# Reshaping a minibinder against a Bacteroides glycosyltransferase

Our target is a glycosyltransferase family 2 protein from Bacteroides: MEPYKISIILPCYKVAQYIERCINSILTQDFPNYEVIIINDGSPDNLLQICKQWEGLSNFTILSFPNQGLSQARNEGLAVAQGEYVYFLDPDDFIEPQLLSTCYQVLSDTHADAIKFGFKSTEIESGISWNTVSKENKGYYSNKDIITEYMPKFIGFSLLDIKQENFKTLWERKEFAGVCMFMYRREILIRNKIYFPKGVSLVEDKIFNVHFFCYARHIEIINKVLYNYQIRTNGLMTGSLRNPRGLIRNKIDGSVEREKLRKLYQKEHGIDIFNTYHGSLILSGMELCVKLSSIKYSDGIKGLHQYLSLPMVQYAFKNLDYQGLSFKLKIASFCITHHLTGLLFTGTWLLTKMGLKIK

We start from this 80-residue minibinder: ELTETQKDFIEIFKLLLELVKLKASGSKNEEKIKEIYKKIEEIKERNKEDKEDLEDIKTYMEKLAKNYKKILLFFFKLFQ

Predicted complex (target, then binder):
């Protein structure tokens, strides 16, 4: 018997200036039966002093941990959640007044394992905003359809996706992966030990959702804008992806975690999902070659080799079908496959020094 | 409108490709190889901020020519 209908999990790090608006958007929901779980991930700001205003509320839980990252903060919240459903909410964003009631009504009426909804993006400096809704104006009603039709829209790019003729329409075939646009049945997560991958950033939502899809049997998709995503140009997450070392880590983690999911799907369903993300492994190599050309040569070539030495990446390049790829991608892939990576990277590095932008 | 630095980087790339081609093919033209090394050192001295990177590049290209002669020569034939 669940004491709450919905558990709202807020992973908090350096969000003191934002959290009041986020919490106020929860407190003004038109649905009463929820708990709020605030996970302080070792935040160095005055977050805890601000959170004191909610300590007296019986449905609020505030837990503090040494800094362990976003994935682990969400996992700590999930570990103490008691609700029938779980909702992950980023504390620097906010939600529409009807999010909880809308999602709960659909989930309770349909008995779905999860519901997905749309969001509004706002660029803070410009004030420009736009809505994003799923291209899927329907639910998925079997695990077979989820793993064959829906999961491929999340996990990555296939070789077909990266063909020159298909790249312009890529967005039309892919789905937004943010966990803040889902509400999940808690039992599915707990029973199947579905957690965020520790230490992984920026792809962790994708990995979490594809893990969930391995076991989900019913997903409802609604065309309502319920989440408010705030885009900040000086955000730490955006800056970490522009950092070449952070980019290397991101590409390695993405490849390793996808390989874990590949093994899971083989075990649970007897299928090989490699083709659904094969192109992502190839494009990641190209991106590293270009981006690492802006740093010291020895560091750049070392980082590129670190990625390319991964067994799943080696497999991806050795089994690449060149038909339909751009000329640049063909040449780069040939070099990587035939021990000419250094020649490729040297050319790219020197062109970067000459002030030429590649790709 | 190329800068002197940009001209130097174009030249050193050409020199490195020629050096690697000569070494991979087993050329015995010692005079040409010595001339290439001399020109590479002159460019490195003109570009002191990049000297370590240019030396690392040279060393790597020499190892490539030594360890992967056949595939390297095949690649150069494709892009004569």
């Amino acid at each position: 018997m669940e004491p709450y209908k919905i558990s709202i999990i807020l992973p908090c790090y350096k969000v003191a200036q934002y959290i009041e608006r986020c919490i106020n958007s929860i407190l003004t929901q038109d649905f009463p039966n929820y708990e709020v779980i605030i996970i302080n991930d070792g935040s160095p700001d005055n977050l805890l002093q601000i959170c004191k205003q909610w300590e007296g509320l019986s449905n609020f839980t505030i837990l503090s941990f040494p800094n362990q990252g976003l994935s682990q903060a969400r996992n700590e919240g999930l570990a103490v959640a008691q609700g029938e459903y779980v909702y992950f909410l980023d504390p620097d964003d906010f939600i529409e007044p009807q999010l909880l009631s809308t999602c709960y009504q659909v989930l309770s009426d349909t008995h779905a394992d999860a519901i997905k909804f749309g969001f509004k993006s706002t660029e803070i400096e410009s004030g420009i905003s736009w809505n994003t809704v799923s291209k899927e104006n329907k639910g998925y009603y079997s695990n077979k359809d989820i793993i064959t039709e829906y999961m491929p829209k999340f996990i990555g790019f296939s070789l077909l996706d990266i063909k020159q003729e298909n790249f312009k329409t890529l967005w039309e075939r892919k789905e937004f992966a943010g966990v803040c646009m889902f509400m999940y049945r808690r039992e599915i997560l707990i029973r199947n030990k579905i957690y965020f991958p520790k230490g992984v950033s920026l792809v962790e939502d994708k990995i979490f959702n594809v893990h969930f899809f391995c076991y989900a049997r019913h997903i409802e998709i609604i065309n309502k804008v319920l989440y408010n995503y705030q885009i900040r140009t000086n955000g730490l997450m955006t800056g970490s992806l522009r950092n070449p070392r952070g980019l290397i880590r991101n590409k390695i983690d993405g490849s390793v975690e996808r390989e874990k999911l590949r093994k899971l799907y083989q075990k649970e369903h007897g299928i090989d999902i490699f083709n659904t993300y094969h192109g992502s492994l190839i494009l990641s190599g190209m991106e590293l070659c270009v981006k690492l050309s802006s740093i010291k040569y020895s560091d750049g070539i070392k980082g590129l080799h670190q990625y390319l030495s991964l067994p799943m990446v080696q497999y991806a390049f050795k089994n690449l079908d060149y038909q339909g790829l751009s000329f640049k991608l063909k040449i780069a892939s040939f070099c990587i496959t035939h021990h000419l990576t250094g020649l490729l990277f040297t050319g790219t590095w020197l062109l970067t020094k000459m002030g030429l932008k590649i790709k | 409108e190329l800068t002197e630095t940009q001209k130097d980087f174009i030249e050193i790339f050409k020199l490195l490709l020629e050096l690697v081609k000569l070494k991979a093919s087993g050329s015995k033209n010692e005079e040409k190889i010595k001339e290439i090394y001399k020109k590479i050192e002159e460019i490195k001295e003109r570009n002191k901020e990049d000297k370590e990177d240019l030396e690392d590049i040279k060393t790597y290209m020499e190892k490539l020519a030594k360890n992967y002669k056949k595939i390297l020569l095949f690649f150069f034939k494709l892009f004569q």

The site is mostly helical, a hydrophobic stretch including F334, L340, L343, W349, L350 and M354, with Y297 and the charged K296 and K353 alongside. Binder helices 1, 3 and 4 lie against it. As we go, three-digit positions are the target's and the rest are the binder's.

Every structure and effect on binding here is a computational judgment, not a measurement. We compare each design with the best so far, the reference.

## L54W and I71R

Bearing L54W and I71R, the binder is predicted to bind less strongly. Originally L54 grazes L350 and I71 rests on H338 and L340; the variant cannot be placed reliably. Either bulk or charge could be responsible, and we keep neither substitution.

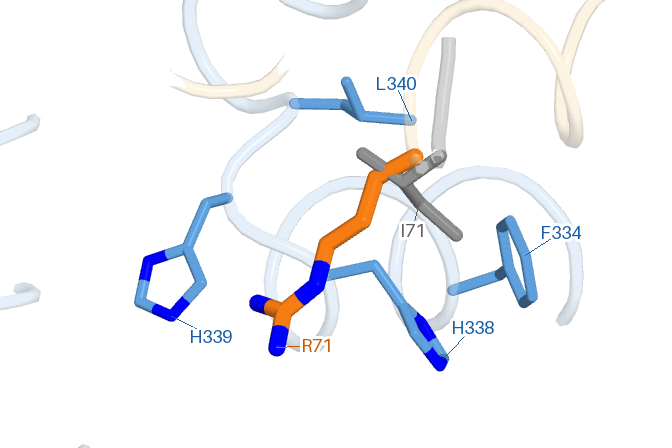
I71R near target F334, H338, H339 and L340, with the old side chain gray, the new one orange and target residues blue. Each close-up shows one of several predicted models, with close polar atoms joined by dashes; the text goes by what most predictions agree on, which may be fewer bonds.

## D56S

The D56S variant is expected to bind about as well. Aspartate and serine both merely brush Y297 and S298, so this charge probably contributes little. The reference stands.

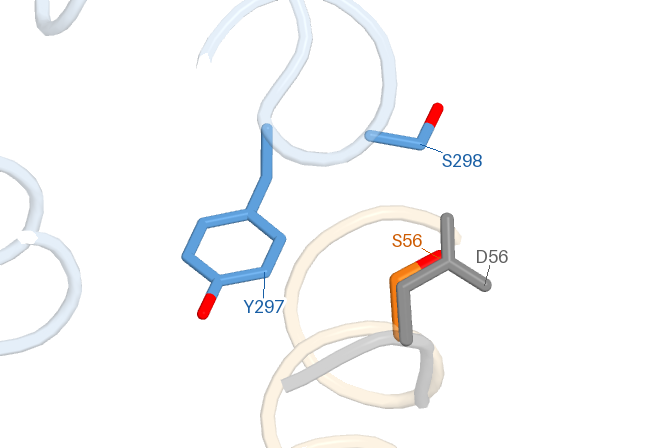
D56S beside target Y297 and S298.

## F74Q

Now we turn to F74Q: predicted binding improves greatly. Phenylalanine lies against F334, whereas glutamine makes no lasting contact in this model. Instead, L78 and F79 meet F334, and L64 replaces Y60 against G342. Perhaps removing the ring lets helix 4 settle better. This becomes our reference.

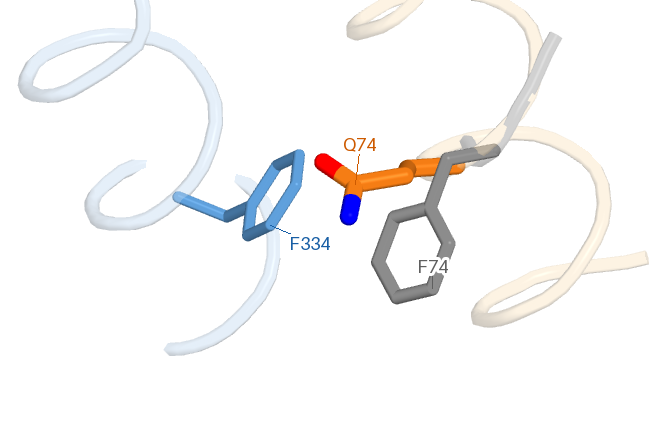
F74Q beside target F334.

## I57Q

As a variant of the reference, I57Q is a far weaker binder in the prediction. Isoleucine nestles among Y297, T346 and W349; with glutamine, no dependable arrangement emerges. Losing nonpolar packing may matter in this particular background, though we have no new contacts to check. We keep I57.

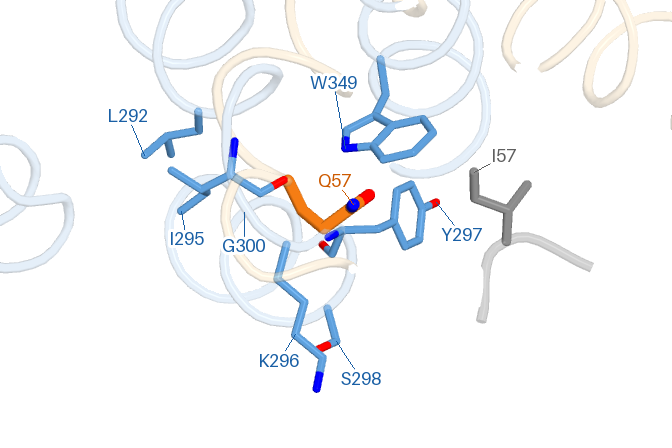
I57Q, laid onto the earlier design's pose, near target K296, Y297, S298 and W349.

## I57L and I71V

The computed affinity of the I57L and I71V variant, set against the reference, comes out about even. Both positions keep their partners, while L57 adds L350 and V71 adds F334. Extra contacts need not mean a better design, and neither substitution is retained.

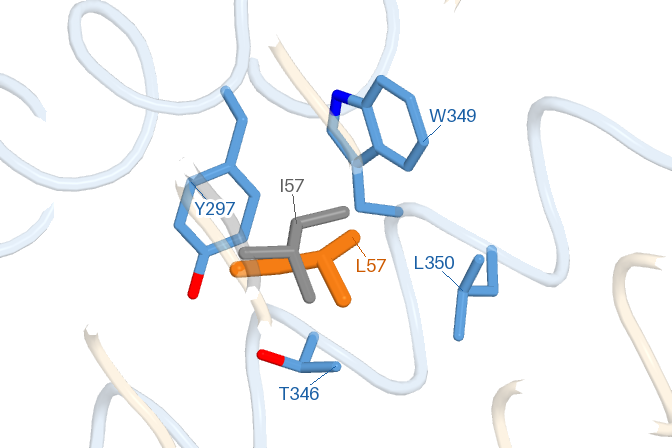
I57L among target Y297, T346, W349 and L350.

## I10A

With I10A, the binder is predicted to bind more strongly. This helix 1 position touches M354 before and after, while Y60 takes G342 back from L64. A smaller side chain may ease the fit, but the contacts offer no clear explanation. We carry I10A forward with F74Q.

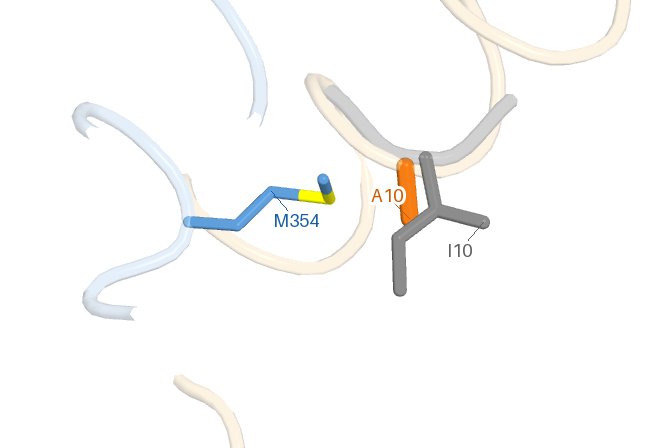
I10A beside target M354.

## L54F and M61H

The L54F and M61H variant is modelled to bind far worse. In the reference, L54 skims W349 and L350, and M61 sits on L343 and T346; the variant finds no convincing placement. Crowding at 54 or polarity at 61 could explain this, but we cannot separate them. Both are dropped.

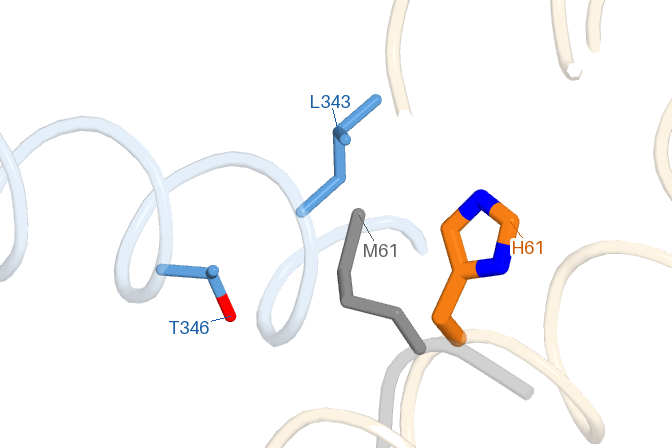
M61H near target L343 and T346.

## F79R

Next comes F79R: predicted binding worsens sharply. The phenylalanine in helix 4 contacts F327, K330, I331 and F334. Arginine holds none of them steadily, and F75 loses I331 too. A positive charge presumably suits neither this greasy patch nor its lysine. F79 stays.

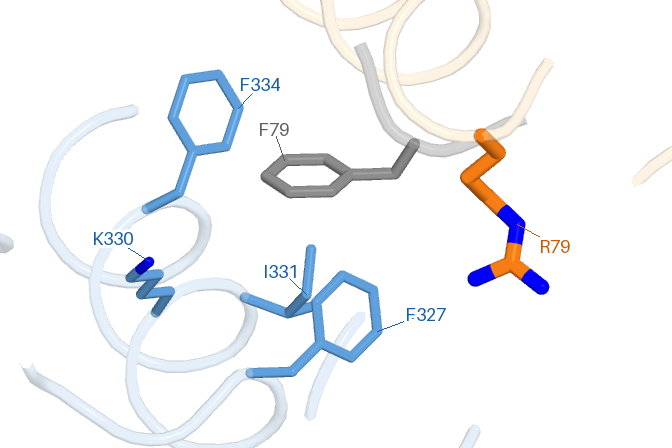
F79R with target F327, K330, I331 and F334.

## L64E

As a variant of the reference, L64E is expected to be a much weaker binder. Leucine covers L340 and L343, while glutamate only grazes G342. Nearby, Y68 shifts from H339 to those leucines, and L72 loses L340. In this model, the charge seems to cost hydrophobic packing without earning hydrogen bonds. The reference is unchanged.

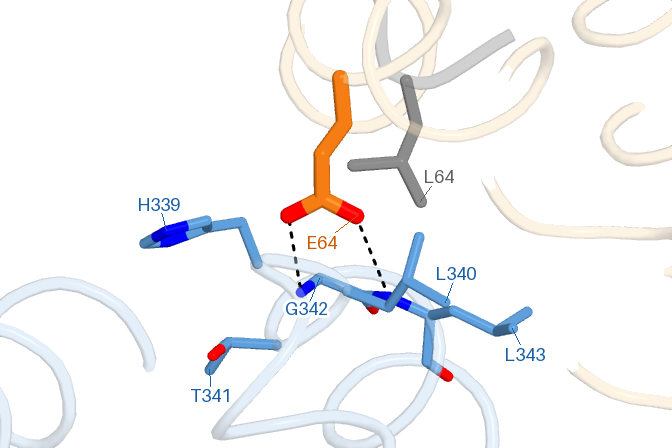
L64E near target H339, L340, T341, G342 and L343.

## I57A and I71P

The predicted affinity of the I57A and I71P variant comes out roughly level with the reference. A57 retains only Y297, and P71 only L340. Meanwhile, L54 settles on W349 and D56 on Y297, so neighbours may compensate for the smaller alanine. We do not adopt the pair.

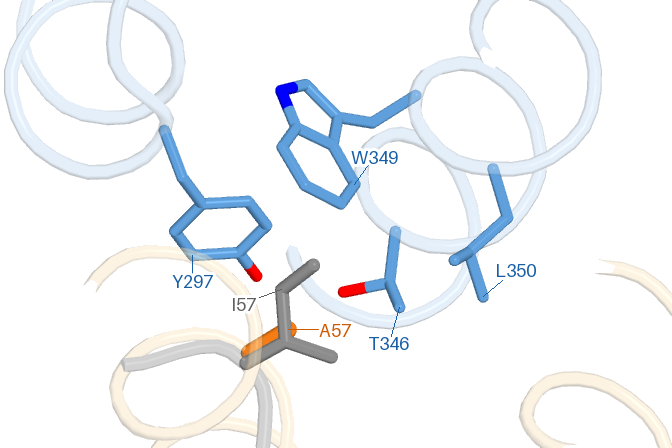
I57A with target Y297, T346, W349 and L350.

## L64E and I71P

Bearing both L64E and I71P, the binder is predicted to bind more strongly. P71 keeps isoleucine's contacts with H338 and L340. Where leucine offered only packing, E64 now rests on L340 and G342 and hydrogen-bonds to the backbone of T341, G342 and L343.

Notice that those residues begin a target helix, where exposed backbone NH groups typically welcome a carboxylate. L64E alone fares far worse against this same reference, so its effect depends on position 71. Proline may constrain the start of binder helix 4 so that glutamate can reach this spot. Both substitutions enter the reference.

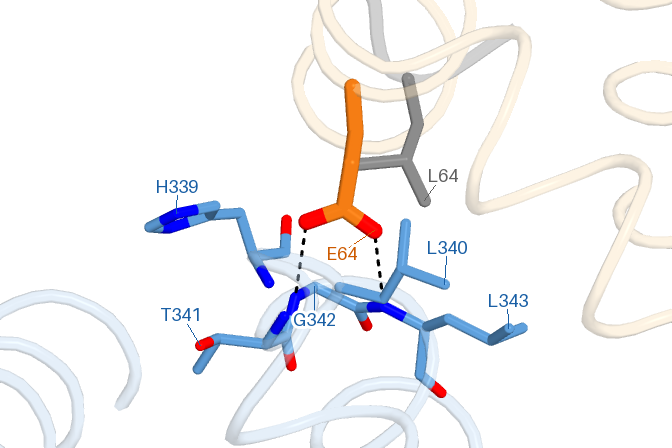
L64E, in the design with I71P, near target H339, L340, T341, G342 and L343.

## I57V and F79L

The I57V and F79L variant is computed to bind about as well. Valine preserves the contacts with Y297, T346 and W349. Leucine gives up phenylalanine's broad packing and scarcely reaches I331, so the contacts do not explain the tie. We keep the reference.

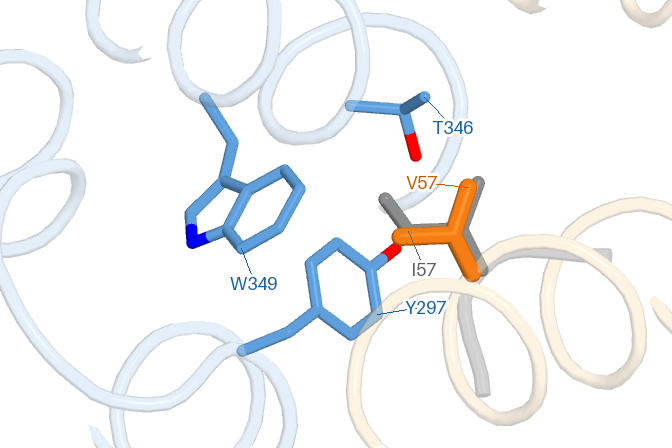
I57V among target Y297, T346 and W349.

## I57Q on the current reference

We return to I57Q: this time, predicted binding holds. Glutamine keeps isoleucine's partners and adds L350, while D50 gains W349, D56 gains Y297 and P71 loses L340. The reference has since acquired I10A, L64E and I71P, which together may make it less dependent on position 57. We stay with isoleucine.

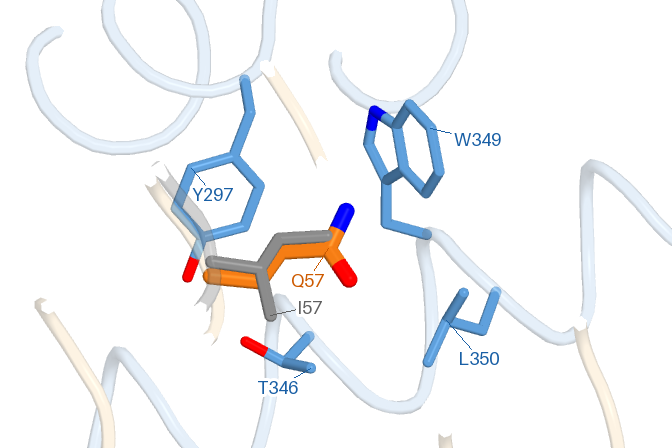
I57Q among target Y297, T346, W349 and L350.

## D50F

As a variant of the reference, D50F is predicted to be about equally effective. Aspartate's salt bridge with K353 gives way to a ring lying against W349 and K353. One interaction plausibly pays for the other, and D50 remains.

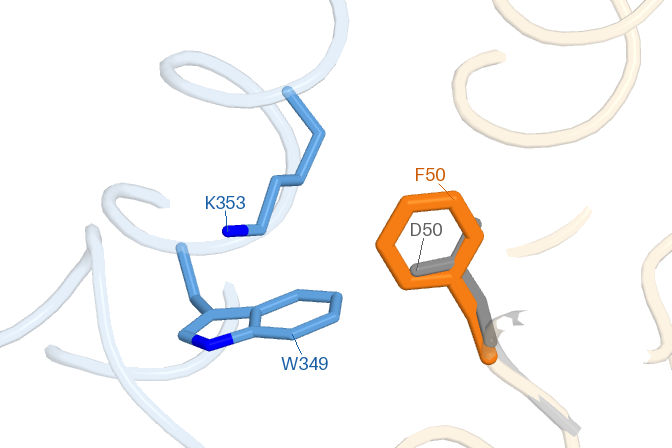
D50F beside target W349 and K353.

## T59I

The modelled affinity of the T59I variant comes out about even with the reference. Neither side chain at this helix 3 position engages the target consistently, which probably explains the indifference. We keep T59.

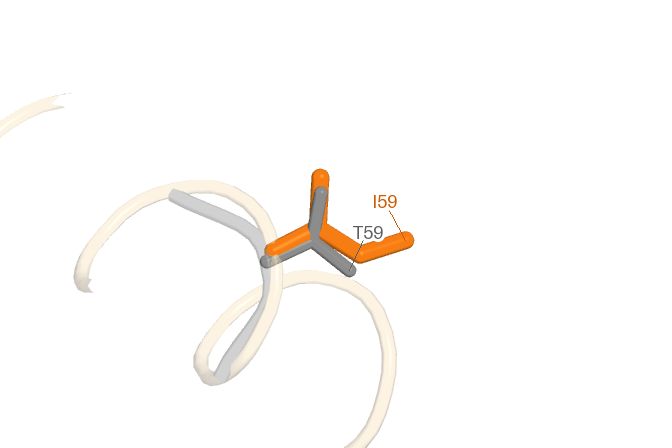
T59I, with no target residue close enough to be drawn.

## F13M

Bearing F13M, the binder is expected to bind with essentially unchanged strength. Phenylalanine in helix 1 lies over G347 and L350; methionine covers L350 and L351, apparently a comparable hydrophobic fit. F13 stays.

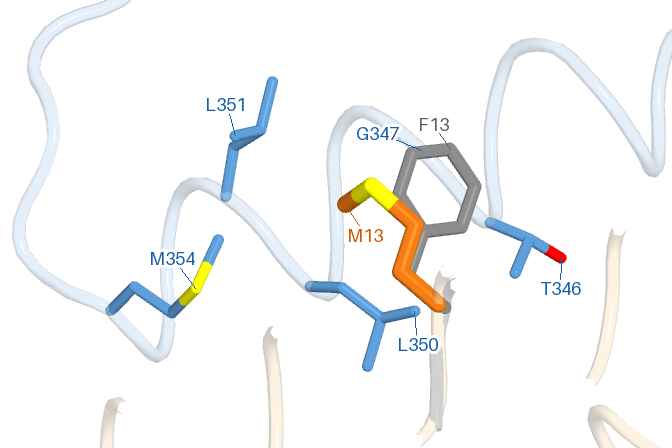
F13M near target G347, L350 and L351.

## What this target wants

The best design overall carries I10A, L64E, I71P and F74Q, and is predicted to bind far better than the start: ELTETQKDFAEIFKLLLELVKLKASGSKNEEKIKEIYKKIEEIKERNKEDKEDLEDIKTYMEKEAKNYKKPLLQFFKLFQ

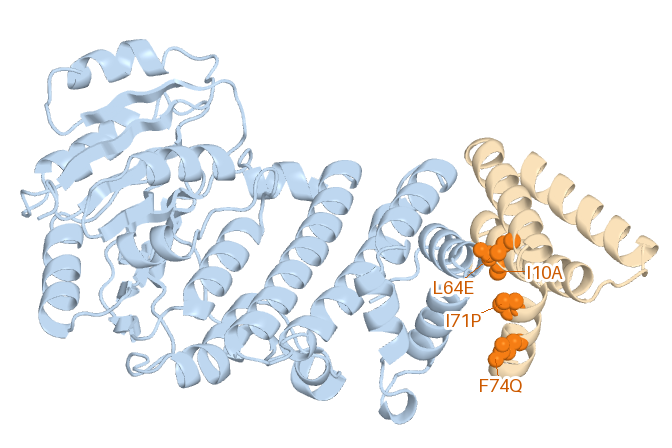
The final complex, with the target pale blue, the binder pale orange and side chains that differ from the start as orange spheres.

The predictions favor hydrophobic coverage from all three contacting helices. F9, I12 and F13 cover L350; I57, Y60 and M61 span Y297, L343, T346 and W349; and F75, L78 and F79 surround F334. Salt bridges join D50 to K353 and E52 to K296, although packing can replace the former.

They also favor a small alanine at 10 and glutamine over phenylalanine at 74, where Q74 does touch F334 in the final model. At 64, they favor glutamate bonding to the target's backbone, provided proline accompanies it at 71. Position 57 accepts several side chains in the combinations tried, though glutamine's fate depends on the background. Methionine is tolerated at 13, as is leucine at 79 alongside V57.

What they discourage is arginine at 79, glutamate at 64 on its own, and the pairs L54W with I71R and L54F with M61H. On this largely nonpolar site, the predictions favor keeping the hydrophobic patches covered and adding charge only where the surrounding structure can bring it to a partner.